Client: The target is a bacterial reactive intermediate/imine deaminase: MVAGELVFTSGQIGIDPKTSEMVEGGFEAQAEQVLRNLAAVLEAAGSDMSQVLKTTVFLADMDDFNKMNEIYRRHFKEDPPARSTVQVARLPRNARIEIEAVALVRK

The starting minibinder is: SRRRVRLIFRVYVFRGDDVRVYTFRVDVDAPDDAFALFNLIYRLARRAMSAVLDSLDDKVYYNVAARVRVIDDD

Co-folded model of the target and the binder:
């Protein structure tokens, strides 16, 4: 099998790219924005969410895991990537969630 | 033993409607083991993204991705 190109994203947080401000609406709003930001960065690099091999999810509070998982599943349906989820002491901009990914480039 | 490979990194920086691309070329002595090679590429991709972010305005939050192509010398 011939190896394709790889994409590594920076950690995405719930910042609206138009305003550069953290979205309002609590954990759920931030999680949705994170996944939209991830999708946009992947598309710009010639990838997409279906090509993601691995994600790392950083939570400020592990009690948000079930909320995270419900939102996450809507963005990674068939053949979801491998996932690690960890709680951290603090995230940039006091974010509630950060996600980074490794993906393949589309042919 | 290791073989020589060329890595071409394209670091995409997303800012509003604009996407800017920074290109880096790195030649390395690659380990023979595929897992070790992947880890090397991963570390270099993180370094490339960090270097680009360090050159940008720290008051703006940027979304960044590194696209890497591996070219084996044959």
């Amino acid at each position: 099998m011939v190896a394709g190109e790889l994409v590594f994203t920076s950690g995405q947080i719930g910042i609206d790219p138009k305003t550069s401000e953290m979205v309002e609406g609590g954990f759920e709003a931030q999680a949705e924005q994170v996944l939209r930001n991830l999708a946009a960065v992947l598309e710009a690099a010639g990838s997409d969410m279906s090509q993601v091999l691995k994600t790392t999810v950083f939570l400020a509070d592990m009690d948000d895991f079930n909320k995270m998982n419900e939102i996450y599943r809507r963005h990674f349906k068939e053949d979801p990537p491998a996932r690690s989820t960890v709680q951290v002491a603090r995230l940039p901009r006091n974010a509630r969630i950060e996600i980074e990914a490794v993906a393949l480039v589309r042919k | 033993s290791r073989r020589r490979v060329r890595l071409i990194f394209r670091v995409y920086v997303f800012r509003g409607d604009d996407v800017r691309v920074y290109t880096f070329r790195v030649d390395v002595d690659a380990p023979d083991d595929a897992f070790a090679l992947f880890n090397l590429i991963y570390r270099l991709a993180r370094r490339a993204m960090s270097a680009v972010l360090d050159s940008l305005d720290d008051k703006v939050y940027y979304n960044v991705a590194a696209r890497v192509r591996v070219i084996d010398d044959d």

Consultant: All structures and binding changes here are a model's predictions, not measurements.

Client: Is the M49→I/V68→R design predicted to outperform the starting binder?

Consultant: No, it underperforms badly. Originally, binder M49 lies against target F8 and T9, while binder V68 pairs backbones with target L6 and touches L6 and F8. The variant has no reliable pose. Charge beside that hydrophobic patch may be costly, but either change could be responsible.

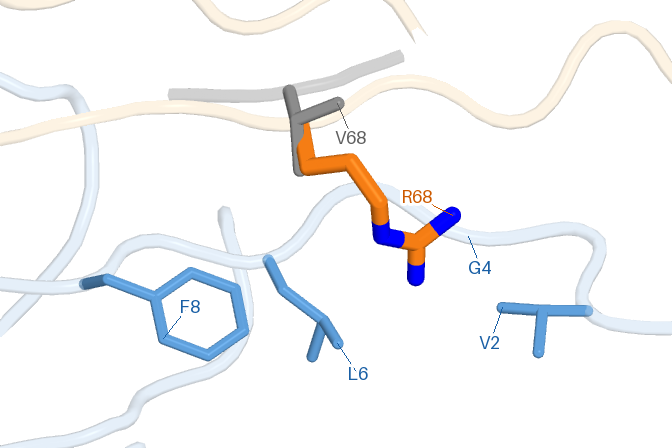
V68→R near target L6 and F8, with the old side chain gray, the new one orange and target residues blue. Here and below, any dashes link polar atoms that lie close in one sampled model; some don't hold up in repeat predictions, and the text doesn't count them.

Client: Would the binder bind better or worse after R67→L/R69→M?

Consultant: Worse, by prediction. Both binder arginines form salt bridges with target E5, and R67 also hydrogen-bonds to the backbone of target A45. Leucine and methionine side chains can do neither, a plausible explanation, although their placement is uncertain.

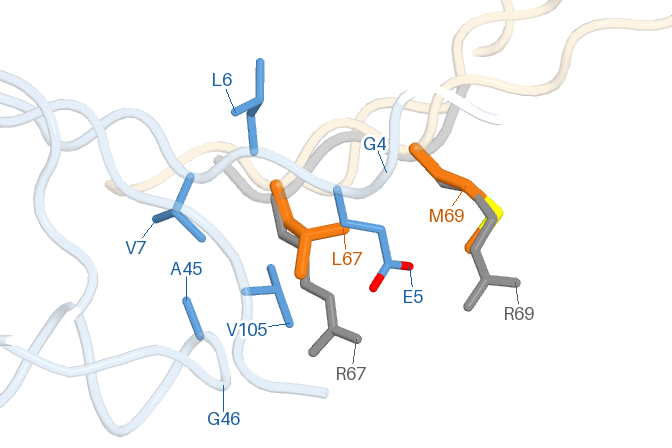
R67→L/R69→M near target E5, V7, A45 and V105.

Client: Is Y12→W/Y42→L predicted to bind the target more strongly?

Consultant: No, it appears to bind more weakly. Binder Y12 starts against target A44 and A45, and binder Y42 against target F8. Tryptophan might crowd the alanines, or leucine might cover F8 poorly, but there is no dependable pose to check.

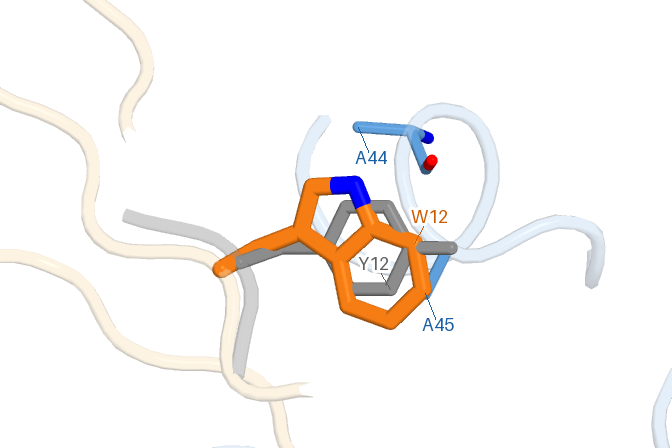
Y12→W near target A44 and A45.

Client: Does F38→D/Y61→E retain, exceed or fall short of the starting binding?

Consultant: It is predicted to fall short. Binder F38 originally meets target L6 and F8, and binder Y61 meets target I13 and I15. Carboxylates probably suit these greasy surfaces poorly, though the new arrangement is unresolved.

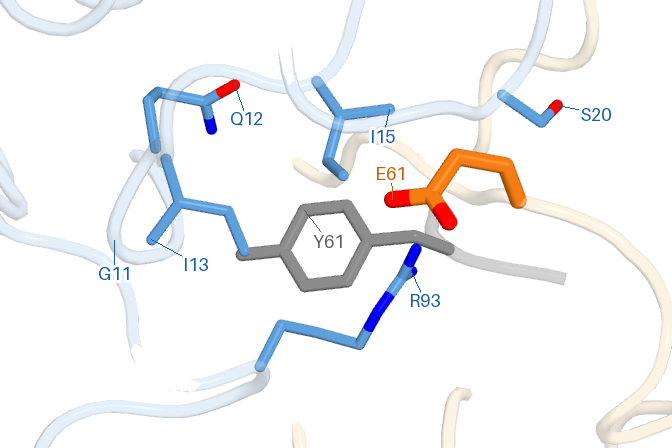
Y61→E near target G11, I13 and I15.

Client: Does A36→E/Y61→W outperform the starting binder?

Consultant: Yes, it is predicted to, and becomes the running best. In the binder's loop, W61 gives up tyrosine's hydrogen bond to the target G11 backbone, keeps target I13 and I15, and reaches target P92. Binder N63 loses its hydrogen bond to target Q12. Binder position 36 has no stable contact either way, so the broader ring is the likelier cause, though it is not tested alone.

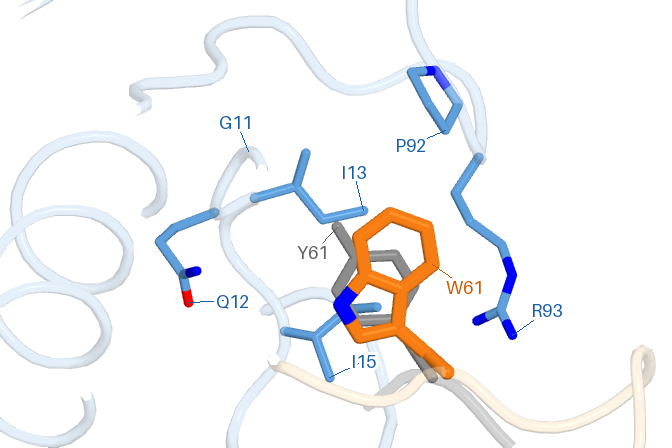
Y61→W near target I13, I15 and P92.

Client: Would binding be better or worse after Y42→R/W61→Y?

Consultant: Worse, the model suggests. Binder Y61 recovers the bond to target G11 but loses target P92. Binder R42 still touches target F8, now without an aromatic ring. Either change could mean poorer hydrophobic coverage.

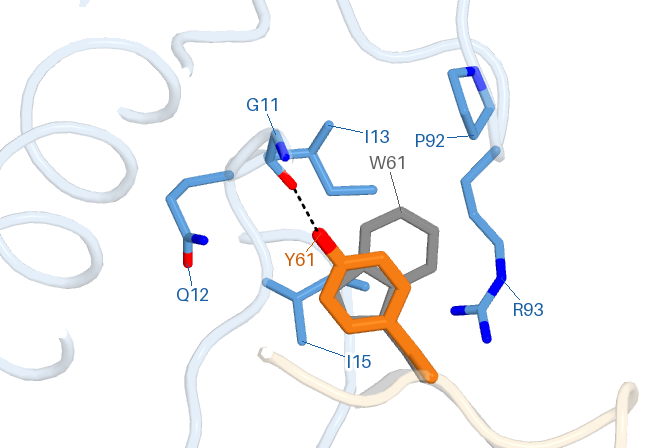
W61→Y near target G11, I13, I15 and P92.

Client: Is Y12→N/A65→S predicted to bind more strongly?

Consultant: No, more weakly. Binder Y12 rests on target A45, which the shorter asparagine only grazes. Binder S65 keeps alanine's contact with target T9. Lost packing at binder position 12 is the visible difference, although serine's polarity may also matter.

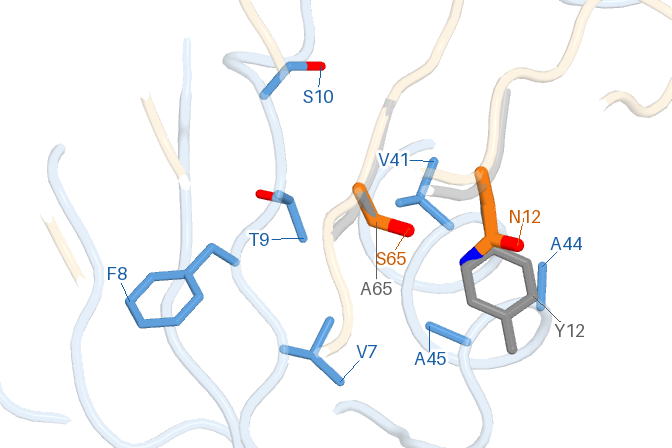
Y12→N/A65→S near target T9, A44 and A45.

Client: Does Y42→F/A65→F retain, exceed or fall short of the running best's binding?

Consultant: It retains it in the prediction, and is not carried forward. Binder F42 still meets target F8, suggesting the hydroxyl is dispensable. Binder position 65 trades target T9 for V41, A44 and A45. Meanwhile, binder F38 loses target F8, and binder R67 loses target V7 and its bond to A45, so gains and losses may cancel.

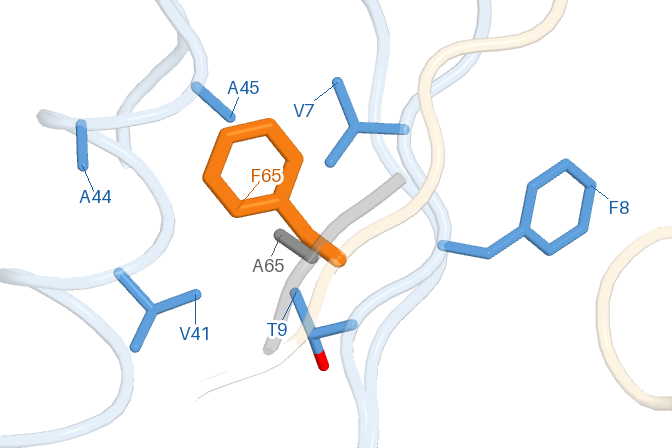
A65→F near target T9, V41, A44 and A45.

Client: Does V64→H/R67→E outperform the running best?

Consultant: No, predicted binding is far weaker, with no trustworthy pose. In the running best, binder V64 pairs backbones with target S10, and binder R67 forms a salt bridge with target E5. Glutamate could repel E5, while histidine could disturb the strand pairing.

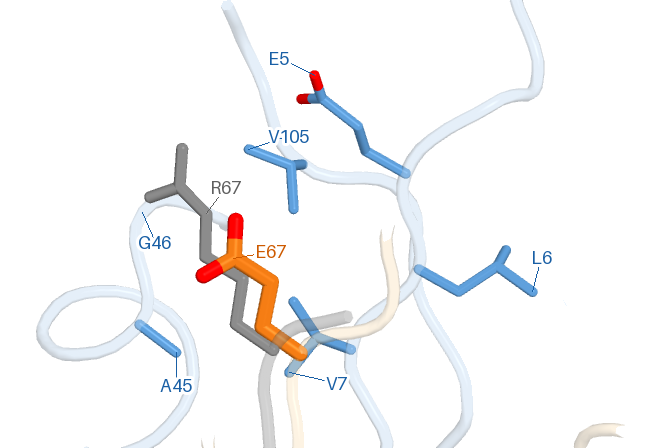
R67→E near target E5, V7 and V105.

Client: Would the binder do better or worse after W61→V/D74→V?

Consultant: Worse, as modelled. Binder V61 loses tryptophan's contacts with target I13, I15 and P92, and merely brushes target R93. Binder position 74 makes no lasting contact in either form. Valine is hydrophobic, but probably too short to span this patch.

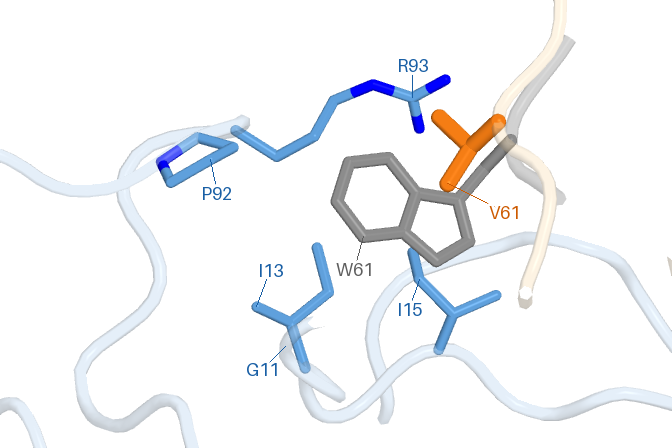
W61→V near target I13, I15, P92 and R93.

Client: Is F38→H/Y42→R predicted to bind more strongly?

Consultant: No, it appears weaker. Both new side chains still touch target F8, and binder R69 even gains a salt bridge with target E5. Contact alone seems insufficient: the nonpolar F8 ring presumably prefers phenylalanine and tyrosine to these more polar neighbours.

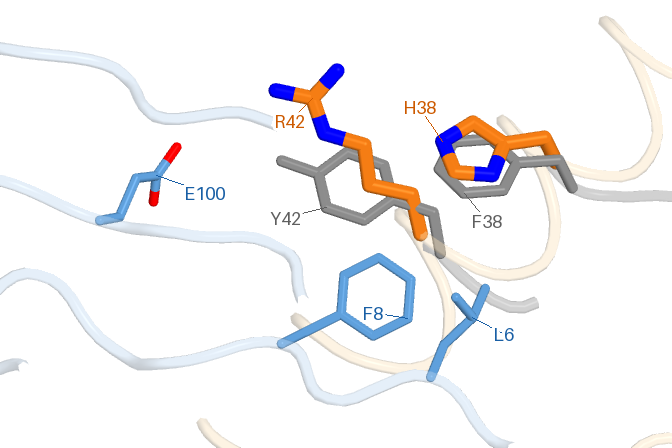
F38→H/Y42→R near target L6, F8 and E100.

Client: Does R10→I/R46→Y retain, exceed or fall short of the running best's binding?

Consultant: It is predicted to exceed it, and both changes are kept. Neither position contacts the target consistently, before or after. Elsewhere, binder R69 gains contact with target V2 and a salt bridge with E5, and binder V70 pairs backbones with target A3. The effect may be indirect, perhaps through isoleucine's preference for strands, but local contacts do not explain it.

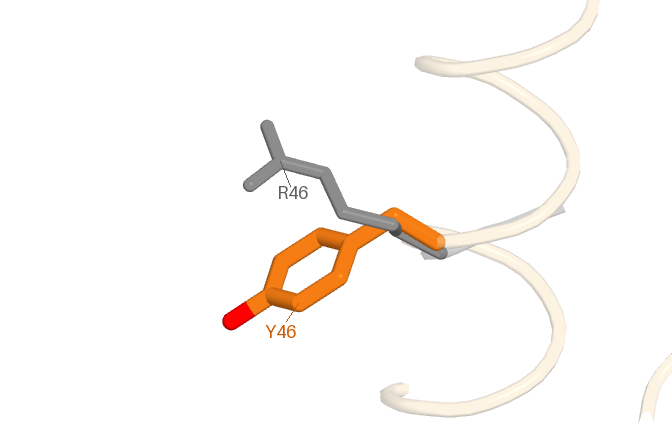
R46→Y, with no target residue close enough to be drawn.

Client: Does V68→I/D73→N outperform this running best?

Consultant: No, it is computed to underperform. Binder I68 keeps valine's backbone bond to target L6 and its contact with target F8, while binder position 73 has no steady partner either way. The contacts leave this loss unexplained.

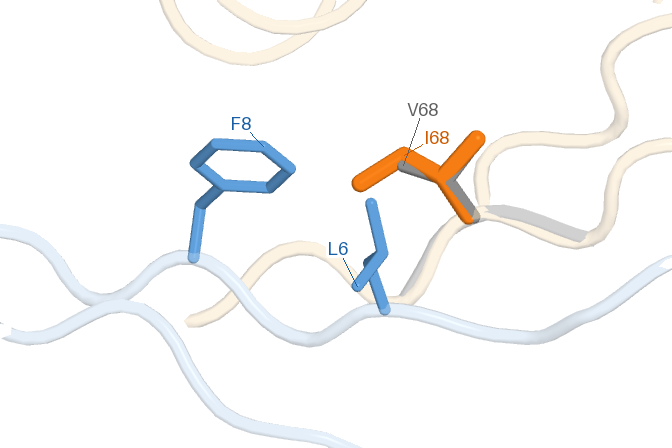
V68→I near target L6 and F8.

Client: Would binding be better or worse after Y12→L/N63→S?

Consultant: Much worse, by prediction. Binder position 12 moves from target A45 to V41 and A44, and binder position 63 exchanges packing against target V41 for a hydrogen bond to Q12. Binder F14 leaves target V41 and A44 for P17, binder I10 reaches target A44 and A45, and binder F38 loses target L6. This suggests the binder's sheet shifts unfavourably across the target helix.

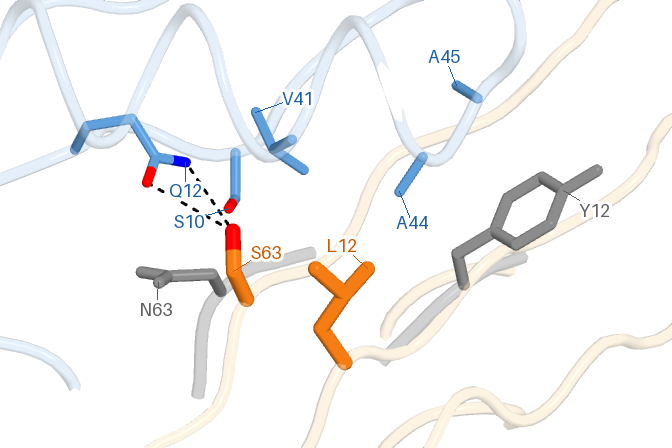
Y12→L/N63→S near target Q12, V41, A44 and A45.

Client: Is F14→K/R69→K predicted to bind more strongly?

Consultant: Yes, it appears stronger and becomes the running best. Binder position 14 moves from target V41 and A44 to A40, while binder Y12 gains target A44 and binder A65 gains target T9. Binder K69 still touches target E5 but loses the salt bridge and target V2. Hydrogen bonds from binder R67 and V70 to the target backbone also disappear. Better seating against the target helix may outweigh these losses, but neither change can be credited alone.

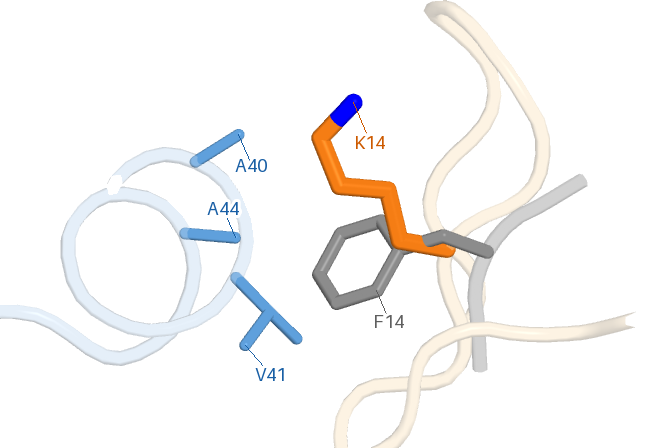
F14→K near target A40, V41 and A44.

Client: Does T23→V/I41→A retain, exceed or fall short of that binding?

Consultant: It is expected to fall short. Binder I41 presses against target F8, which alanine scarcely reaches, and binder position 23 has no regular target contact before or after. Thinner packing around F8 is the likely cost.

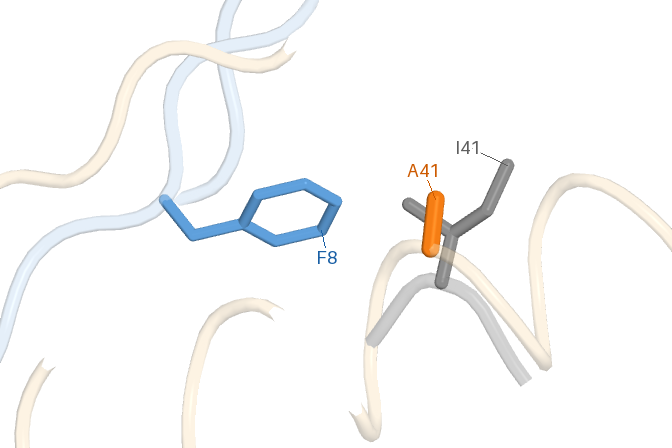
I41→A near target F8.

Client: Does V19→W/K69→R outperform the running best?

Consultant: No, it underperforms in the prediction. Binder W19 lies against target V41 and A44, where valine only skims A44. Binder R69 regains target V2 and the E5 salt bridge, and the bonds from binder R67 and V70 return. These added contacts do not explain the decline, though tryptophan might disturb the seating on the target helix.

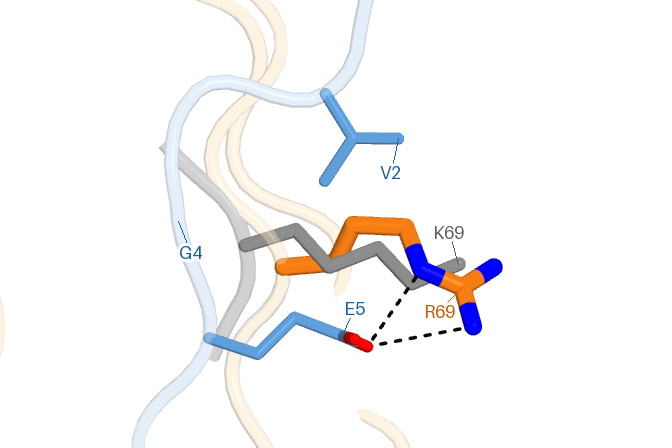
K69→R near target V2, G4 and E5.

Client: Which design is best overall?

Consultant: The one carrying R10→I/F14→K/A36→E/R46→Y/Y61→W/R69→K, predicted to bind far better than the start. In its confidently modelled interface, binder Y46 now touches target F8 and hydrogen-bonds to the target T9 backbone. Its sequence is: SRRRVRLIFIVYVKRGDDVRVYTFRVDVDAPDDAFELFNLIYRLAYRAMSAVLDSLDDKVWYNVAARVKVIDDD

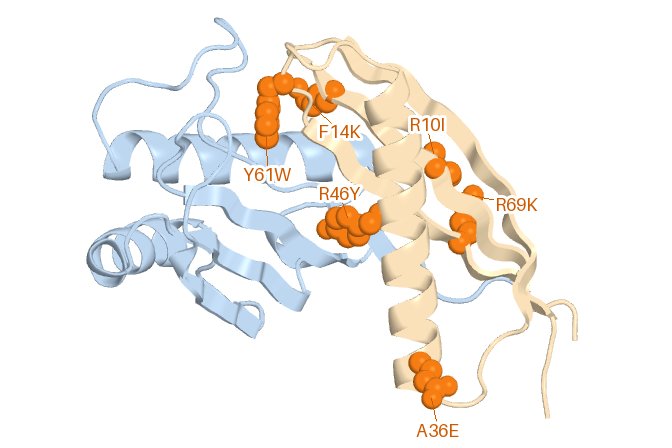
The final complex, with the target pale blue, the binder pale orange and side chains that differ from the start as orange spheres.

Client: What does this target want from a binder?

Consultant: The predictions favour a strand in which binder V64, A66 and V68 pair backbones with target S10, F8 and L6. They favour hydrophobic enclosure of target F8 by binder F38, I41, Y42, A45, Y46 and M49, and a broad aromatic at binder position 61 across target I13, I15 and P92. Along the target helix, the preferred combination has binder Y12 over target A44 and A45, binder K14 by target A40, and binder N63 by target V41, also bonding to target Q12. Binder R67 supplies a positive charge for target E5.

Designs fare worse with charged, polar or undersized replacements around target F8, a small or acidic residue at binder position 61, or the loss of binder Y12 or R67. Since the changes come in pairs, these preferences are inferences, and extra contacts alone do not ensure better predicted binding.